Substitutions in a minibinder against an Oscillospiraceae transcriptional repressor

The binder covers a surface of helices and loops on a transcriptional repressor from Oscillospiraceae, where hydrophobic side chains lie among polar groups and exposed backbone. It is a helical minibinder of 69 residues that faces the target with its first two helices and the loop after them.

Target sequence: MQPTGITKNSKQRSAILLLLQNTKRHPTADWIYAEVRKELPNISLGTVYRNLAYLTEQGLIQRLDVGEGMDRFDGNVAPHYHLFCEHCKRLLDLDLPYNAELNKKAGTAYSGRILWHSLVFHGICHICSKSEKEKE

Starting binder sequence: GETEEERFARDAKAFFLELIEIYEGLSPEKREKVKALRDEAILLVRNPGPLPAARRRLREYLEAARALQ

Computed backbone of the complex, before any changes:
């Protein structure tokens, strides 16, 4: 006999976590829902949101707010930086080392404790930049 | 070879997964202590400093959580 709800939630949660661990695309909840439904066709969008909130709370994923009205999700919780493309609206990893010194500099400008920071750069990704150049 | 960053990320993932298992097996009172350890580990992951020391701290948090079982 399977425990009701616990086993089902474990399968759904594991599918969402595995999906996020195997992608670099930083998807919205809607994209995650569409992908997970391929394997778990009876999952609801509400269940996807609840599992994303749970995984975020537990430290296994992070939620990224880029100010565009929908959260993005990242299976890489280590500190790193992102580029938001103003043209295609993709959120991309930047190969720029995390600058812990910025926390220390902020500490000289504020009398409390600076714990961490995050950054999202806004610009045009290489694909969109190449497309603009080719139209010229 | 695996970089120090990759090793730390792997350790952090394993830590949080095990913490969920510990949490689900504990009384409500002990669950609050595990939540505090989780929250400290989340902050550590966000600004770890030197990675060998960060990995040692994760192990200490895990040992503290295991002791609650």
């Amino acid at each position: 006999m399977q425990p009701t709800g616990i086993t089902k939630n474990s399968k759904q949660r594991s599918a969402i976590l595995l999906l996020l661990q195997n992608t670099k695309r930083h998807p919205t909840a809607d994209w995650i829902y569409a992908e997970v439904r391929k394997e778990l066709p009876n999952i609801s969008l509400g269940t996807v949101y609840r599992n994303l909130a749970y995984l975020t709370e537990q430290g296994l994923i992070q939620r990224l707010d880029v100010g565009e009205g929908m959260d993005r999700f990242d299976g890489n919780v280590a500190p790193h930086y992102h580029l938001f493309c103003e043209h295609c609206k993709r959120l991309l990893d930047l190969d720029l080392p995390y600058n812990a010194e910025l926390n220390k500099k902020a500490g000289t400008a504020y009398s409390g404790r600076i714990l961490w920071h995050s950054l999202v750069f806004h610009g045009i990704c290489h694909i969109c930049s190449k497309s603009e150049k080719e139209k010229e | 070879g695996e970089t120090e960053e990759e090793r730390f990320a792997r350790d952090a993932k394993a830590f949080f997964l095990e913490l969920i298992e510990i949490y689900e097996g504990l009384s409500p009172e002990k669950r609050e202590k595990v939540k505090a350890l989780r929250d400290e580990a989340i902050l550590l992951v966000r600004n770890p400093g030197p990675l060998p020391a960060a990995r040692r701290r994760l192990r200490e948090y895990l040992e503290a959580a295991r002791a609650l079982q």

All structures and effects here come from comparing computed models of the complex, and none is measured. Each variant is made from the current lead, the best design up to that point, and is judged against it.

1. R38->Y replaces a helix 2 arginine that forms a salt bridge with target E57, hydrogen bonds to its backbone and rests against target Q58. The substitution is predicted to be severely damaging. The variant cannot be placed reliably on the target, so its contacts are unknown, but a neutral ring probably cannot stand in for a long, positively charged side chain.

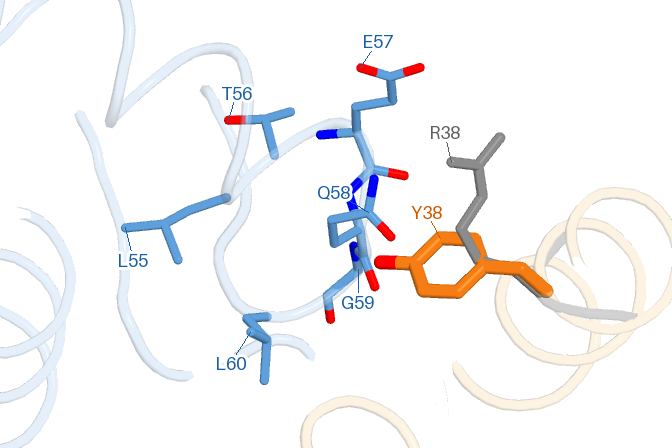
R38->Y laid onto the earlier design's pose near target E57 and Q58, with the old side chain gray, the new one orange and target residues blue. These views use one predicted model apiece and draw its polar contacts as dashes; the text counts only contacts that most of the models share.

2. E32->A removes a helix 2 carboxylate that has no stable contact with the target. This is predicted to be neutral, and the current lead stays. Alanine also makes no contact, which may explain the indifference, although binder K13 gains a hydrogen bond to target Q21.

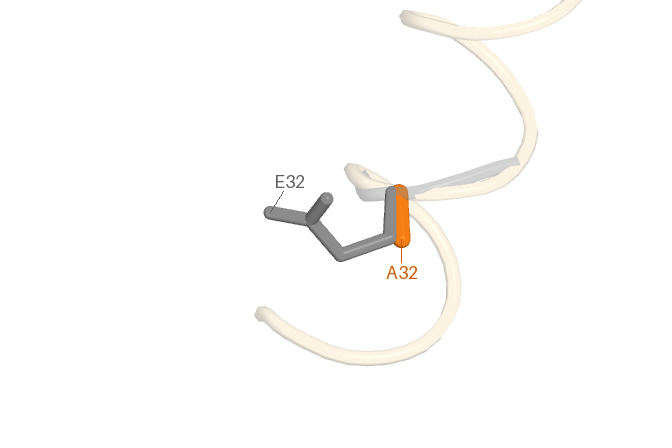
E32->A, with no target residue near enough to draw.

3. R38->Q puts a shorter, uncharged amide in place of the arginine paired with target E57. The predicted effect is strongly negative. Glutamine hydrogen bonds to the side chain and backbone of target Q58 but leaves E57, whose backbone now bonds to binder K35. The new bonds apparently cannot make up for arginine's charge and reach.

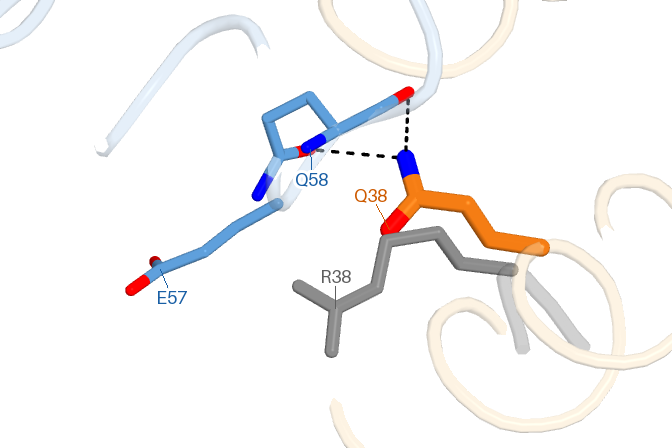
R38->Q beside target E57 and Q58.

4. R56->A trims an arginine on helix 3 that does not engage the target. It is predicted to be tolerated, with no real change, and is not kept. Alanine finds no partner either, consistent with a position outside the interface.

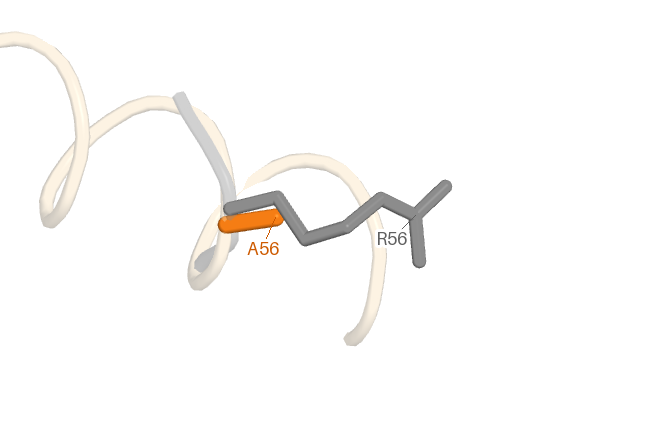
R56->A, with no target residue within drawing distance.

5. K13->R exchanges one positive side chain for another where helix 1 touches target Q21. The substitution is predicted to be beneficial, and the variant becomes the current lead. Arginine lies against Q21 just as lysine does, so the contacts do not explain the gain.

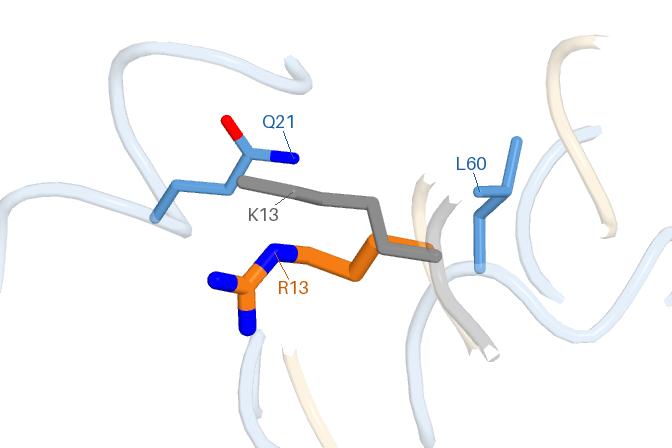
K13->R near target Q21 and L60.

6. F16->L replaces the helix 1 aromatic ring that covers target G59 and L60. Here the predicted effect is negative. Leucine keeps L60 but misses G59, and binder P48 parts from target P79, though salt bridges form to target R13 and E57. Glycine leaves its backbone exposed, and a flat ring probably covers it better than a branched chain.

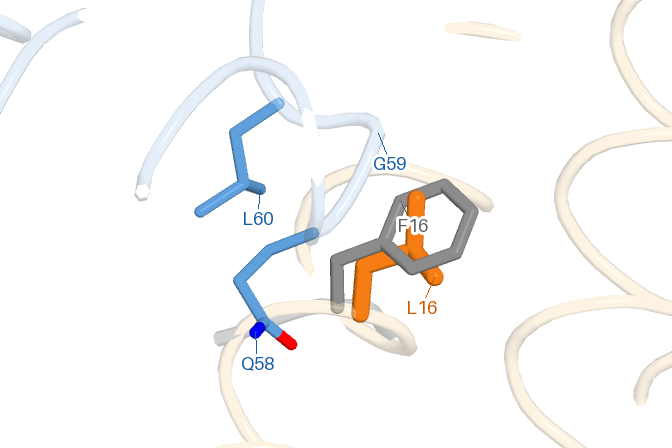
F16->L with target Q58, G59 and L60.

7. F8->W enlarges a helix 1 aromatic residue that has no lasting contact with the target. It is predicted to be advantageous and is carried forward alongside K13->R. Tryptophan meets target A78, suggesting that the larger ring reaches a nonpolar spot that phenylalanine misses.

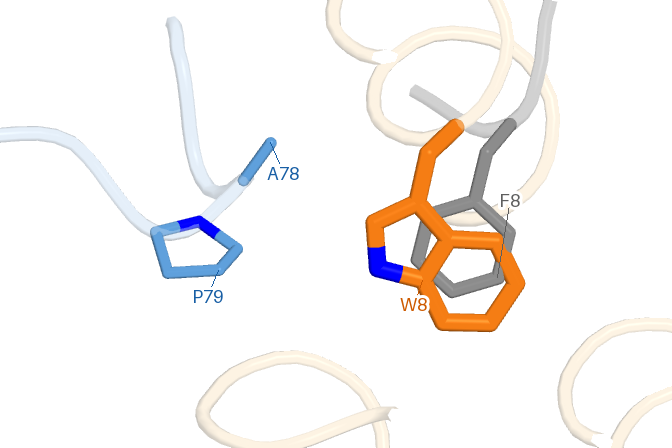
F8->W beside target A78 and P79.

8. A14->E adds a negative charge at a helix 1 position with no steady partner on the target. The change is predicted to be neutral, so alanine is retained. Glutamate finds no partner either, presumably because it faces solvent.

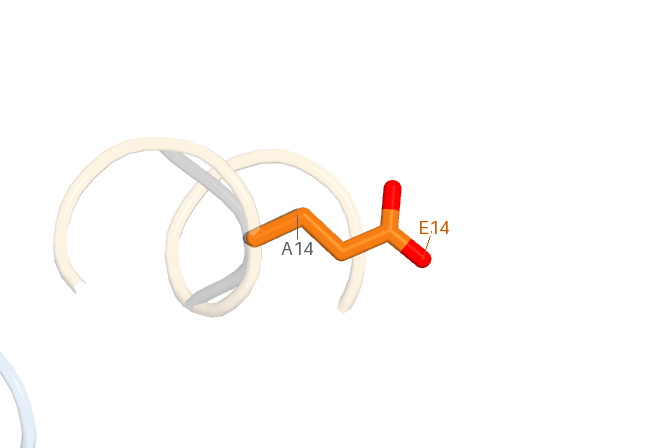
A14->E, with no target residue close enough to show.

9. F16->N puts a small polar amide in place of the ring, which in the current lead lies across target Q58, G59 and L60. This is predicted to be highly deleterious. Asparagine hydrogen bonds to the G59 backbone and still touches L60, while binder E24 gains polar contacts with target R13 and Y54. These seem a poor exchange for the ring's broad nonpolar surface.

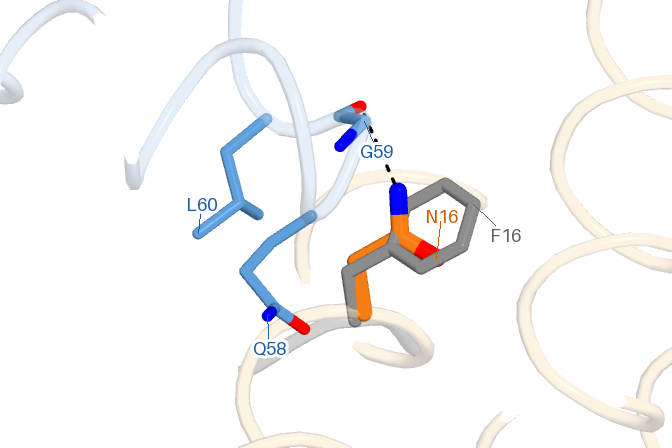
F16->N with target Q58, G59 and L60.

10. I42->M swaps the branched helix 2 residue resting on target G59 for a longer, more flexible one. The predicted effect is negative. Methionine touches the same glycine, so the contacts offer no explanation, though the stiffer isoleucine may fit more snugly.

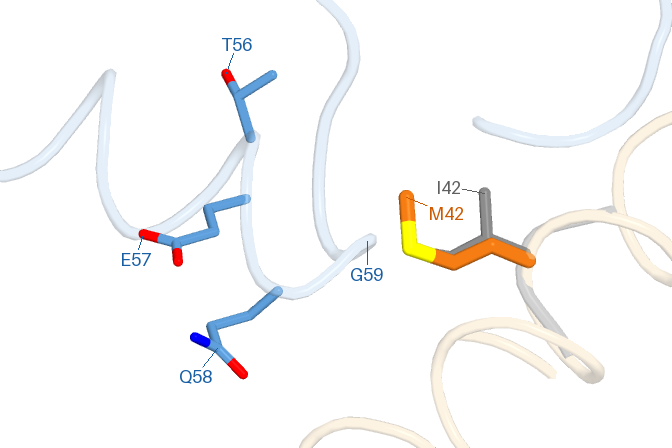
I42->M near target T56, E57, Q58 and G59.

11. P48->L replaces the loop proline that sits against target P79. Leucine is predicted to be very damaging. It makes no stable contact, although neighboring binder N47 now leans on target L115. Proline likely supplies both a ring to meet P79 and a backbone constraint that shapes the loop.

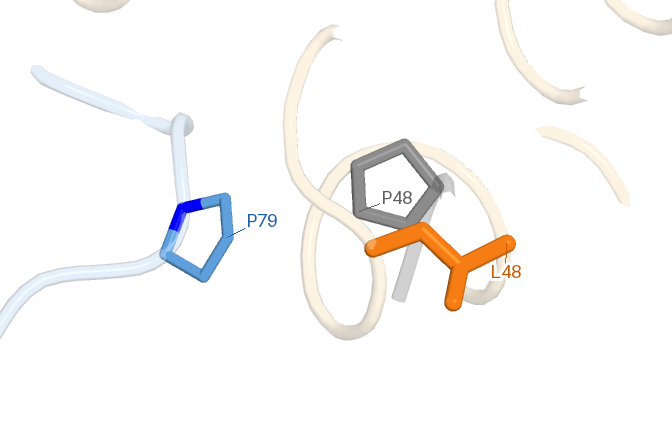
P48->L beside target P79.

12. R13->Q shortens and neutralizes the binder arginine lying against target Q21. The predicted effect is positive, and this variant takes over as the current lead, keeping W8. Glutamine nestles against target Q21 and L60 and hydrogen bonds to Q21 and the backbones of target L60 and G75. Binder L17 also meets target L17, and binder I20 meets target Y54. The compact amide, both a donor and an acceptor, probably satisfies these polar groups while letting helix 1 settle closer.

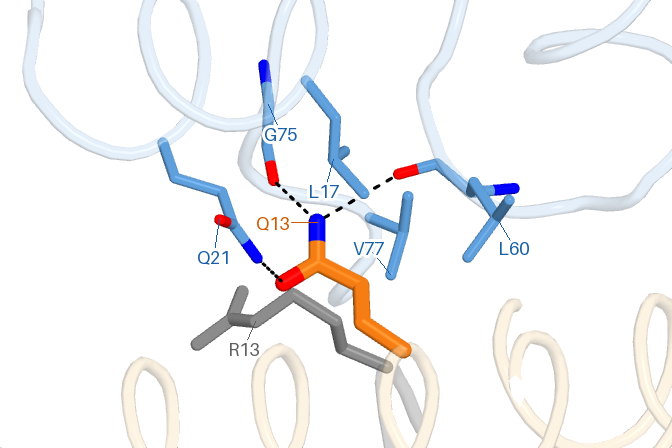
Binder R13->Q among target L17, Q21, L60, G75 and V77.

13. A9->L adds bulk where a helix 1 methyl group touches target N76. It is predicted to be deleterious. Leucine reaches both N76 and target A78, but binder W8 loses A78, binder E6 loses its salt bridge with target K24, and binder Q13 loses its hydrogen bond to target Q21. Despite gains farther along the helix, the larger side chain appears to crowd out its neighbors.

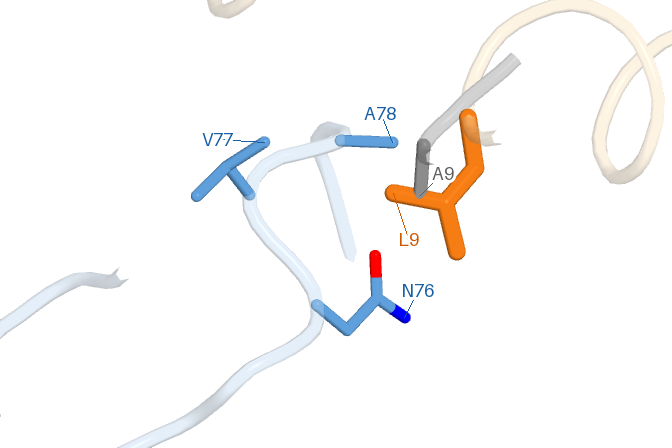
A9->L near target N76, V77 and A78.

14. R46->Y introduces an aromatic ring at the end of helix 2, where arginine lies along target W116. The substitution is predicted to be strongly damaging. Tyrosine touches target P79, Y98 and W116, and its backbone hydrogen bonds to target Y98 and N103. However, the binder shifts, and its E6, W8 and A9 lose their partners. Fitting the ring seems to cost the contacts at the start of helix 1.

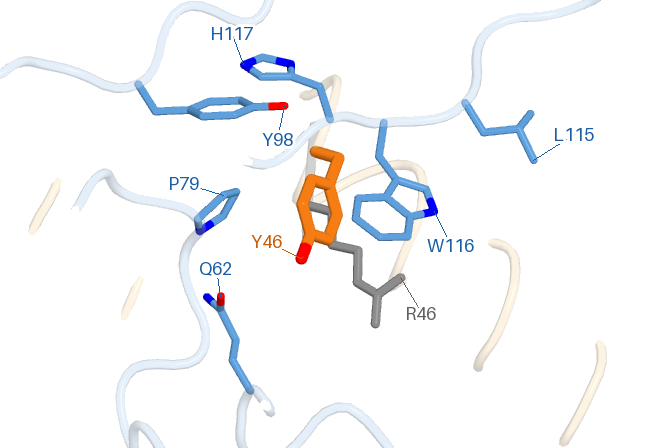
R46->Y among target P79, Y98, L115 and W116.

15. I20->E places a carboxylate where a hydrophobic helix 1 residue meets target Y54 and Q58. A large negative effect is predicted. Glutamate keeps both neighbors, hydrogen bonds to Y54 and reaches target L60, yet binder E6, W8 and A9 again disengage. That loss, together with the cost of partly burying a charge, probably outweighs the new contacts.

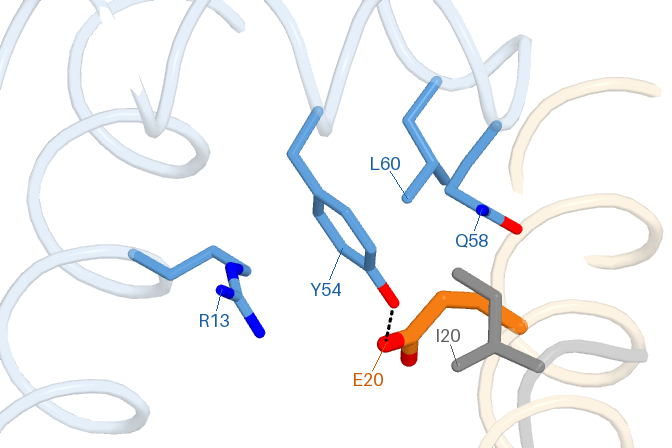
I20->E with target R13, Y54, Q58 and L60.

16. F16->A cuts the ring spanning target Q58, G59 and L60 down to a methyl group. This is predicted to be severely deleterious. Alanine retains only L60, binder A9 leaves target N76, and binder Q13 no longer fits closely against target Q21 and L60. Taken with the leucine and asparagine variants, this suggests that the ring covers a stretch of the target that smaller side chains cannot.

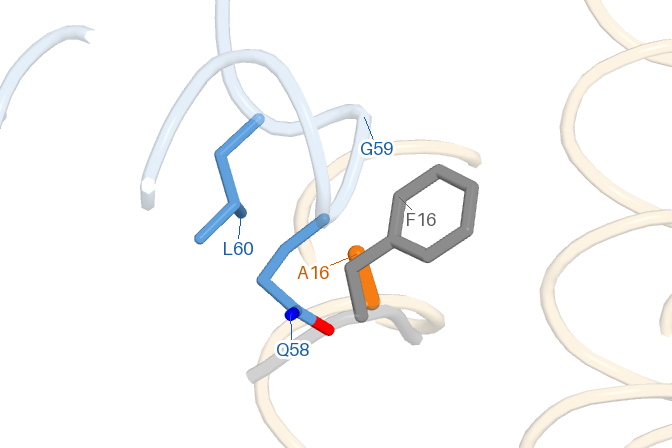
F16->A with target Q58, G59 and L60.

The best design overall is variant 12, which carries F8->W/K13->Q relative to the start. The combination is predicted to be highly advantageous, and its interface is modelled with confidence.

Final binder sequence: GETEEERWARDAQAFFLELIEIYEGLSPEKREKVKALRDEAILLVRNPGPLPAARRRLREYLEAARALQ

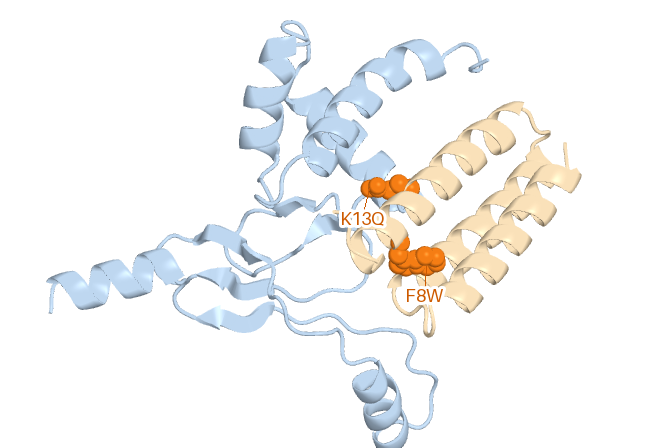
The whole final complex, with the target pale blue, the binder pale orange and the side chains from F8->W/K13->Q as orange spheres.

The predictions favor a binder that covers target Q58, G59 and L60 with nonpolar side chains: an aromatic ring at binder position 16, flanked by isoleucines at 20 and 42. Around this center they favor arginine at 38, within reach of target E57, and glutamine at 13, bonding to target Q21 and nearby backbone. At the edges, the preferred binder residues are tryptophan at 8 against target A78, a small alanine at 9 by target N76, arginine at 46 along target W116 and proline at 48 against target P79. Binder positions 14, 32 and 56 appear indifferent to the substitutions tried.

The predictions argue against shrinking the ring at binder position 16, charging 20, neutralizing 38, or replacing the branched residue at 42 or the proline at 48. They also disfavor leucine at 9 and tyrosine at 46, where extra local contacts come with losses elsewhere in the interface.